# Mutating an antibody against ketohydroxyglutarate aldolase

The surface this antibody Fv covers on ketohydroxyglutarate aldolase, from Actinomycetota, spans several strands, neighboring loops and a bit of helix.

Target: MTHVSVTVDDGHLAALDGVVEGLRARGMQVDQVLDGLGIITGSVPPDAAGGLAAVAGVASVDEQLGVQLPPPDAPVQ

Starting binder: VH: EVQLVESGGGLVQPGGSLRLSCAASGFNVRDDIMHWVRQAPGKGLEWVAYIIADINIADYADSVKGRFTISADTSKNTAYLQMNSLRAEDTAVYYCARTEIPPGRTELRGMDYWGQGTLVTVSS VL: DIQMTQSPSSLSASVGDRVTITCRASQDIRSFLAWYQQKPGKAPKLLIYSASSLQSGVPSRFSGSGSGTDFTLTISSLQPEDFATYYCQQNYGRTFTFGQGTKVEIK

Predicted complex (target, then binder):
């Protein structure tokens, strides 16, 4: 399971229930819904994460692929 | 119990840079929303930026976008505001504040804890 | 952007008066509105969140109402310690716009 955060577009901020149901239909386990802010967090099988962007009302999907700190001297992470 | 302490304010020339710090105690910066809010002398409150460090999401007011960067170091329990290309209109007291993120489906409860503020003066 | 318009910009009232401050949003923000109190030289203090929910430790003489675009903060019986500036703030979408503030002066 990969941790993800989903940002909802402005047009769907009042319709988060439908966005949540669409995400769940794509295999996402929803942990938090930040109502008003339009951010939905949770986990999804890694091979299903790419399909979340196709859900109506999704503006972006950000994946957290495990906890790894960048090397101390790394210029970009 | 919950405390926020800003530091790093001072006098800087237009076009200069400054980095503000917000040291937190009594909660983990990772778990909540951290904000910067500023107040110019004799003026109202202006929201500047927020970060949700746990999910690496941040956003900015239009007036500072492209010039300011909010960040967090969760190992030091500290949020930062990097301010570049400073202008006279950026002169203000800068507050950090937090909004709690409770579990489940929740509406945001506003900024319940604030620091004391740090003064930034941008003057030629 | 969602603009927040407060009125009045200032008012004077006596101890014991009922005080009403209004805030109007430029678009429907449902109930995602907070009220803050700020005393001179101090950081703001959260009074009300979600339009009408009283923050812990805030006296019950403070109340909030409204939804959509029109919101009200009411102080049912003004006390001397309520001399302050009051701000509304929307938290709908990904910006956190404040109103211009209402200064409350005690006669």
């Amino acid at each position: 399971m990969t941790h993800v955060s989903v940002t909802v577009d402005d047009g769907h901020l009042a319709a988060l229930d439908g966005v949540v149901e669409g995400l769940r239909a794509r295999g996402m386990q929803v942990d938090q819904v930040l109502d008003g802010l339009g951010i939905i967090t949770g986990s999804v099988p890694p091979d299903a994460a790419g399909g979340l962007a196709a859900v109506a009302g999704v503006a972006s999907v950000d994946e957290q692929l495990g906890v790894q700190l960048p090397p101390p001297d790394a210029p970009v992470q | 119990e919950v405390q926020l302490v800003e530091s790093g304010g001072g006098l800087v020339q237009p076009g200069g840079s400054l980095r503000l710090s917000c040291a937190a105690s009594g909660f983990n910066v990772r778990d909540d929303i951290m904000h910067w809010v500023r107040q110019a002398p004799g003026k109202g409150l202006e929201w500047v930026a927020y970060i949700i460090a746990d999910i690496n999401i941040a956003d900015y007011a239009d007036s500072v976008k492209g010039r300011f960067t909010i960040s967090a170091d969760t190992s030091k329990n500290t949020a930062y505001l990097q301010m570049n290309s400073l202008r006279a209109e950026d002169t203000a007291v800068y507050y950090c504040a937090r909004t709690e993120i409770p579990p489940g489906r929740t509406e945001l409860r506003g900024m319940d804890y604030w620091g004391q503020g740090t003064l930034v003066t941008v003057s030629s | 952007d969602i603009q927040m318009t407060q009125s009045p910009s200032s008012l004077s009232a006596s101890v014991g008066d009922r005080v009403t401050i209004t805030c109007r949003a430029s678009q429907d923000i449902r109930s995602f509105l907070a009220w803050y109190q700020q005393k001179p030289g101090k950081a703001p203090k959260l009074l009300i969140y979600s339009a009408s929910s009283l923050q812990s430790g805030v006296p019950s003489r403070f109340s909030g109402s409204g939804s959509g675009t029109d919101f009200t903060l009411t102080i049912s019986s003004l006390q001397p310690e309520d001399f302050a500036t009051y701000y509304c703030q929307q938290n709908y979408g990904r910006t956190f716009t404040f109103g211009q503030g209402t200064k409350v002066e005690i006669k």

Every structure and binding effect here is a computed estimate, not a measurement. HC and LC mark the binder's heavy and light chains, each numbered sequentially; unprefixed residues are the target's. Each step mutates the parent, the best design so far.

## Step 1: HC I52→R / LC G93→A / LC R94→N

Problem: Do these mutations reduce affinity?

Solution: Yes, predicted affinity falls sharply. In the parent, LC R94 forms a salt bridge with D10, LC G93 hydrogen-bonds to G36, and HC I52 grazes hydrophobic L34, L37 and I39. The variant cannot be placed reliably, so the cause stays unresolved.

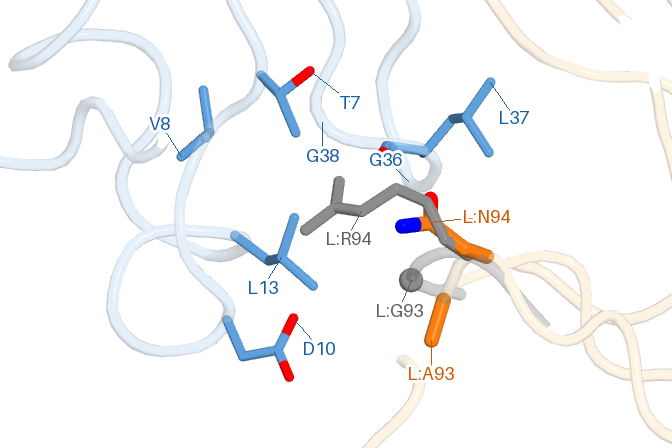
LC R94→N / LC G93→A overlaid on the parent's pose near D10, G36 and L37, with old side chains gray, new ones orange and target residues blue. Only one of the repeated predictions is pictured each time, with dashes for its possible hydrogen bonds; only those that persist from model to model count as bonds in the text.

## Step 2: HC I55→A / LC G93→S

Problem: Should this pair be avoided?

Solution: Yes, modelled binding drops. LC S93 adds a hydrogen bond to D10, but HC A55 only brushes S5 and T41, where isoleucine packed, and LC R30 leaves A14. Lost packing may outweigh the new bond.

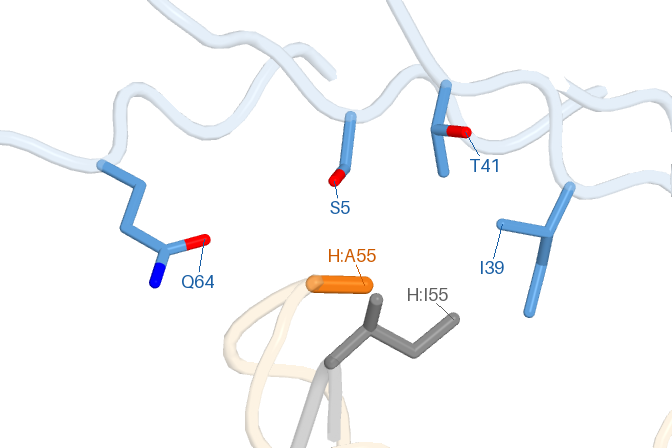
HC I55→A beside S5 and T41.

## Step 3: HC I33→F

Problem: Does this variant outperform the parent?

Solution: No, it is predicted to underperform. Phenylalanine rests against L37, which isoleucine hardly reached, but HC I101 loses L34 and LC R94 loses its bond to L37's backbone. The ring may unsettle its neighbors.

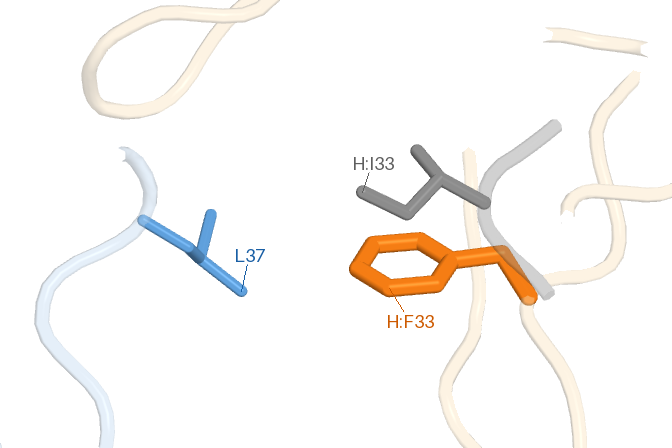
HC I33→F beside L37.

## Step 4: HC Y50→R / LC Y92→D

Problem: How would a binder carrying both fare?

Solution: Far worse, by prediction. The parent's LC Y92 lies against L13 and G36, and HC Y50 skims I39. Charges may suit these nonpolar spots poorly, but there is no dependable pose to check.

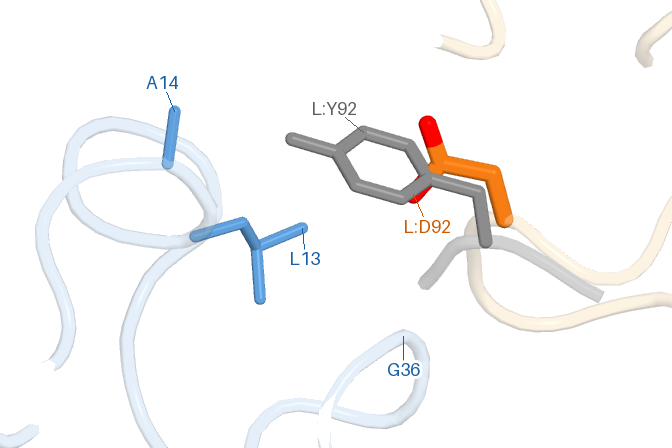
LC Y92→D near L13, A14 and G36.

## Step 5: HC T106→N

Problem: If I introduce this mutation, does binding go down?

Solution: No, computed binding holds steady. Backbone hydrogen bonds to V33 and D35 give way to glancing contacts, so the structure doesn't explain the tie.

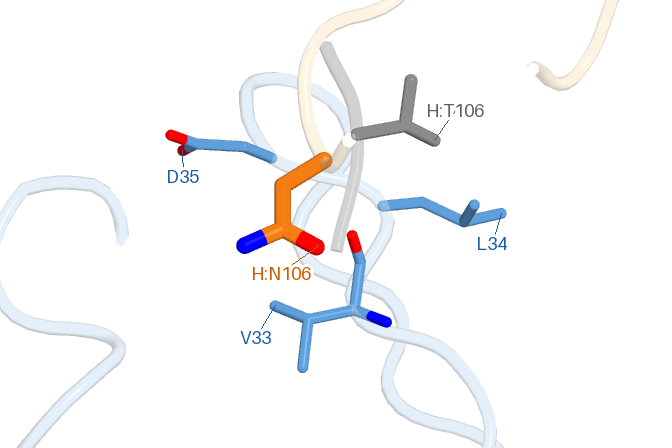
HC T106→N along V33, L34 and D35.

## Step 6: HC I57→R

Problem: Does arginine here reduce affinity?

Solution: No, it raises predicted affinity and joins the parent. Packing against I39 is traded for a hydrogen bond to T7, suggesting that a long polar side chain suits this strand.

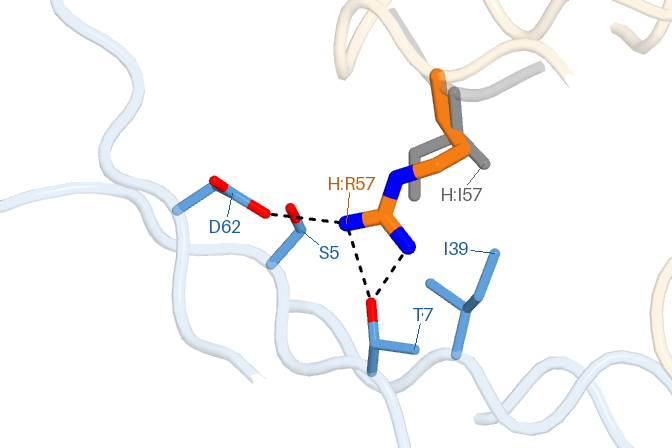
HC I57→R near T7 and I39.

## Step 7: LC F32→Y

Problem: Should this mutation be avoided?

Solution: Not necessarily; it is predicted to be neutral, and the parent stays. The ring still covers D35 and G36 and adds a hydrogen bond to D35, while HC P102 loses its bond to Q32. These changes may cancel.

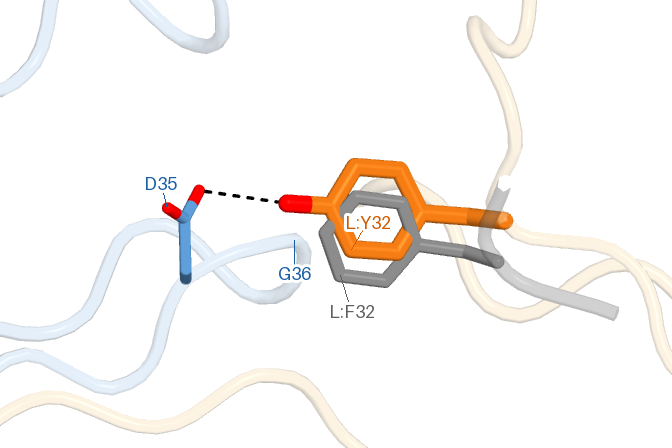
LC F32→Y beside D35 and G36.

## Step 8: HC I55→A

Problem: Does this mutation alone beat the parent?

Solution: No, modelled binding weakens. Alanine makes a backbone hydrogen bond with S5 but gives up isoleucine's packing against S5, I39 and Q64. As step 2 suggested, bulk seems useful here.

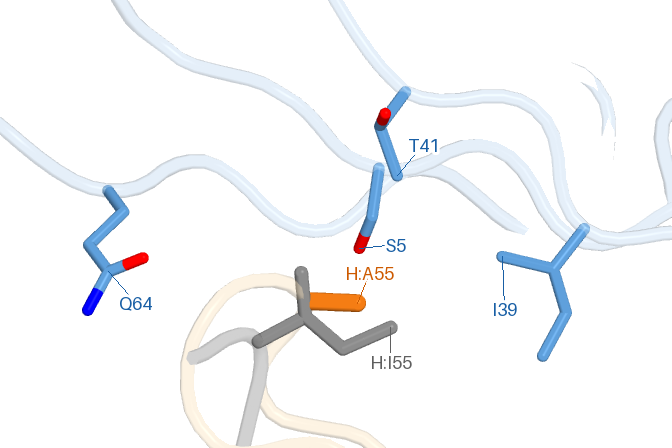
HC I55→A near S5, I39 and Q64.

## Step 9: HC R105→L / HC L108→M / LC F32→Y

Problem: How would this trio fare against the parent?

Solution: Worse, the prediction says. HC L105 still meets V33 but cannot form arginine's salt bridges with D17 and D35. That loss is the likeliest cause, though not isolated: HC M108 keeps the L37 contact, and LC Y32 was neutral alone.

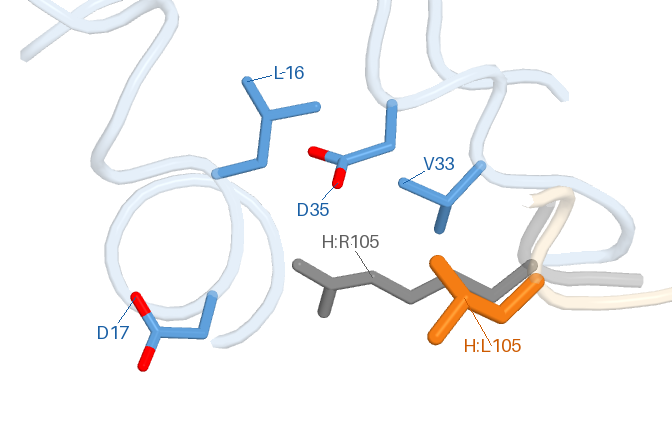
HC R105→L near D17, V33 and D35.

## Step 10: HC L108→H

Problem: If I put histidine here, does binding drop?

Solution: No, it is expected to hold, and the parent stays. Histidine leaves L37 and only grazes D35 as the pose shifts, so leucine's packing appears dispensable.

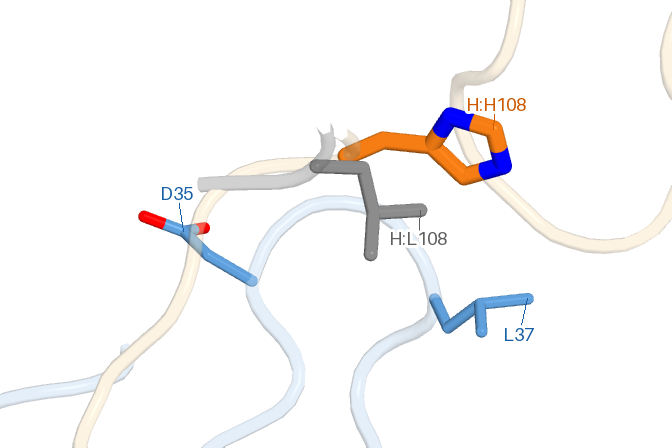
HC L108→H near D35 and L37.

## Step 11: HC Y50→W / LC R94→I

Problem: Does this pair reduce affinity?

Solution: Yes, predicted affinity falls. HC W50 packs against L37 and I39, improving on tyrosine's faint contact. But LC I94 forfeits the D10 salt bridge and hydrogen bonds to the V8 and L37 backbones, which probably costs more.

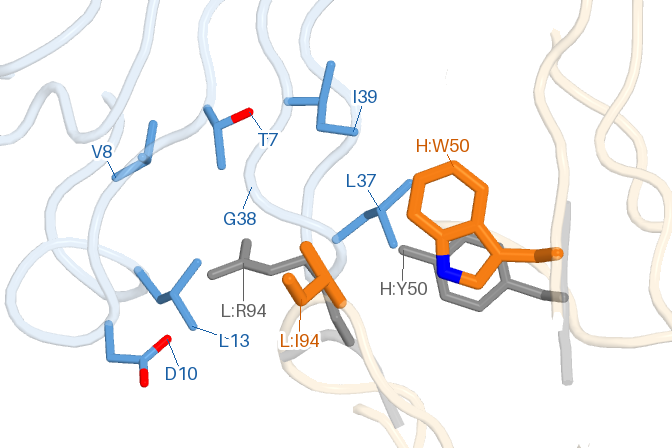
LC R94→I / HC Y50→W near D10, L37 and I39.

## Step 12: HC T106→I / LC G93→L / LC R94→S

Problem: Should this combination be avoided?

Solution: Yes, computed binding drops steeply. HC I106 and LC L93 keep their backbone bonds, and the leucine reaches L13. LC S94, short and uncharged, loses arginine's links to V8, D10 and L37, making it the main suspect.

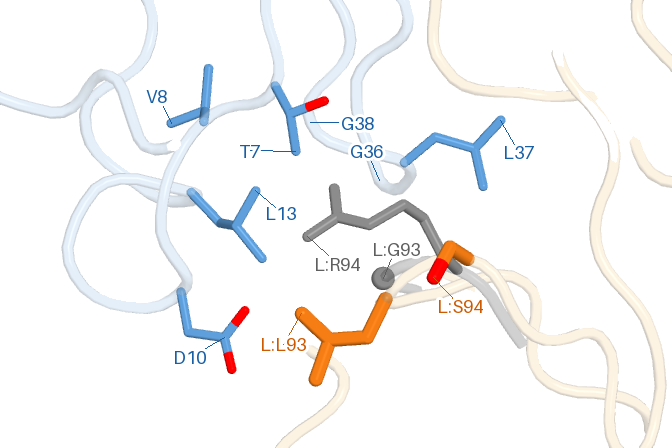
LC R94→S / LC G93→L near V8, D10 and L13.

## Step 13: HC P102→W / HC T106→N

Problem: Is it fair to say this pair outperforms the parent?

Solution: Yes, it is predicted to bind better, and both mutations carry forward. Both positions keep their backbone bonds, HC N106 adds packing against L34, and HC G104 gains a backbone bond with D31. The loop apparently pairs more fully with the target's strand. Asparagine alone was neutral in an earlier parent, so tryptophan or the combination may be responsible.

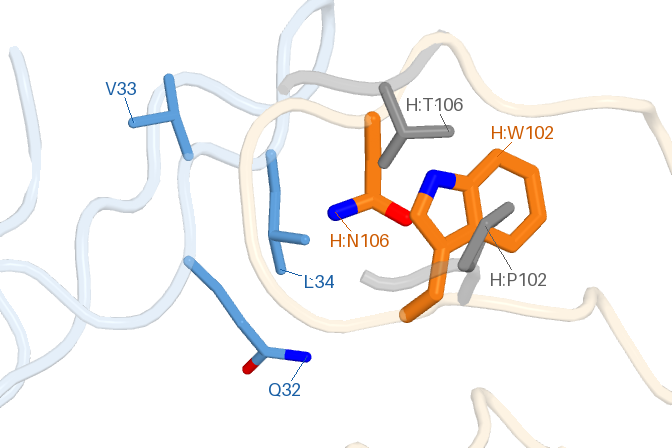
HC T106→N / HC P102→W along Q32, V33 and L34, with the old binder overlaid on the new pose.

## Step 14: HC D54→S / HC R109→K / LC F32→Y

Problem: How would the binder fare with these three?

Solution: On par, by prediction, so none is kept. Neither HC position holds a lasting target contact before or after, and LC Y32 covers D35 and G36 as phenylalanine did.

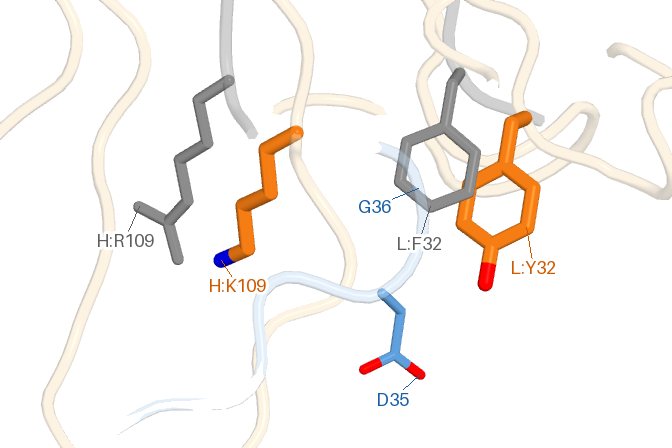
LC F32→Y / HC R109→K, shown with D35 and G36.

## Step 15: HC G104→R

Problem: If I replace this glycine, does binding go down?

Solution: Yes, modelled binding drops. The backbone bonds with D31 and V33 vanish, as do neighboring contacts with Q32 and L34. Glycine probably permits a loop shape that arginine resists.

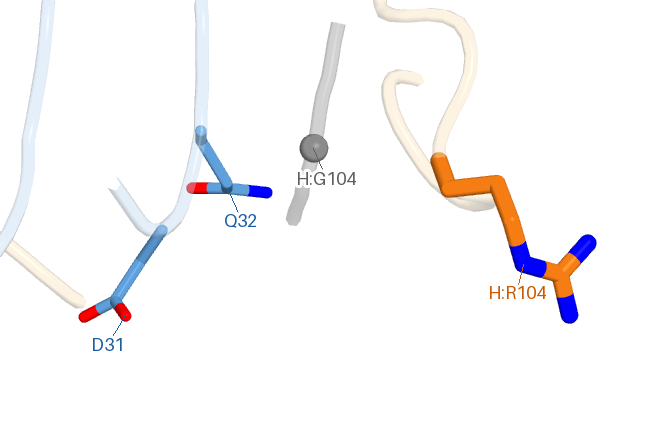
HC G104→R near D31 and Q32.

## Step 16: HC E100→K / HC L108→P / LC F32→Y

Problem: Do these mutations reduce affinity?

Solution: No, predicted affinity rises, and all three are kept. HC P108 sits against D35 and G36 instead of L37, which HC Y50 now covers. LC Y32 retains phenylalanine's packing. HC K100, like the glutamate, makes no stable contact, though its charge may complement this acidic surface. Proline may also stiffen the loop, but no single mutation can claim the gain.

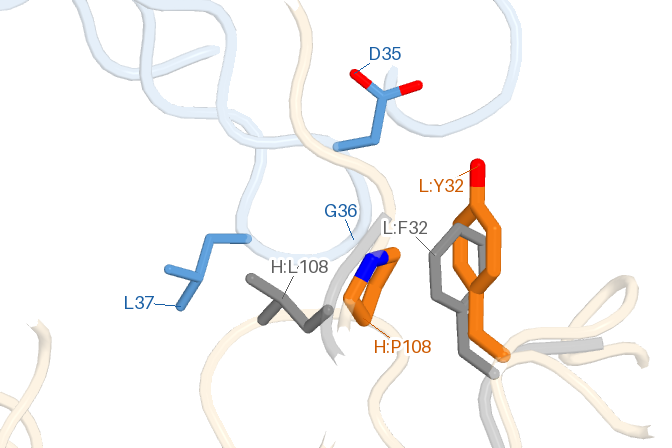
LC F32→Y / HC L108→P near D35, G36 and L37.

## The resulting design

The best design carries HC I57→R / HC E100→K / HC P102→W / HC T106→N / HC L108→P / LC F32→Y and is predicted to bind far better than the start, with a confidently modelled interface.

Final binder: VH: EVQLVESGGGLVQPGGSLRLSCAASGFNVRDDIMHWVRQAPGKGLEWVAYIIADINRADYADSVKGRFTISADTSKNTAYLQMNSLRAEDTAVYYCARTKIWPGRNEPRGMDYWGQGTLVTVSS VL: DIQMTQSPSSLSASVGDRVTITCRASQDIRSYLAWYQQKPGKAPKLLIYSASSLQSGVPSRFSGSGSGTDFTLTISSLQPEDFATYYCQQNYGRTFTFGQGTKVEIK

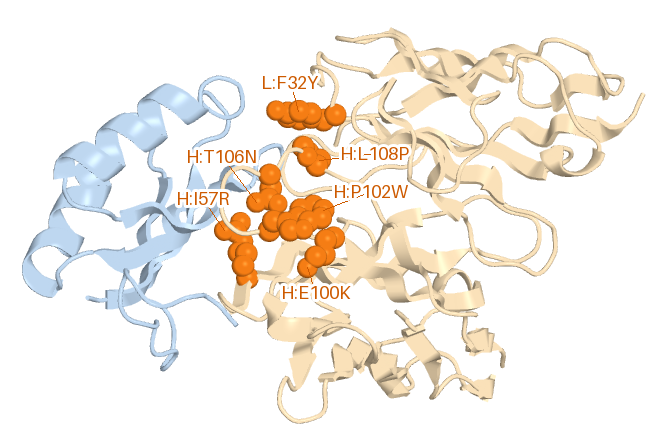
The final complex, with the target pale blue, the binder pale orange and mutated side chains as orange spheres.

## What this target wants

The predictions favor a heavy-chain loop that pairs backbone to backbone with the target from D31 to D35. Glycine suits HC 104, and the best loop combines it with HC K100, HC W102, HC N106 and HC P108, whose benefits appear only in groups.

They also favor arginines reaching polar partners: LC R94 to D10, HC R105 to D17 and D35, and HC R57 to T7. Packing comes from bulky HC I55 against S5 and T41, HC I101 against L34, LC Y92 against L13, and aromatic HC Y50 and LC F96 around L37.

Designs are predicted to fare worse when they shrink HC I55, put phenylalanine at HC 33 or put arginine at HC 104. Combinations that remove the salt-bridging arginines, or place charges at HC 50 and LC 92, also look best avoided.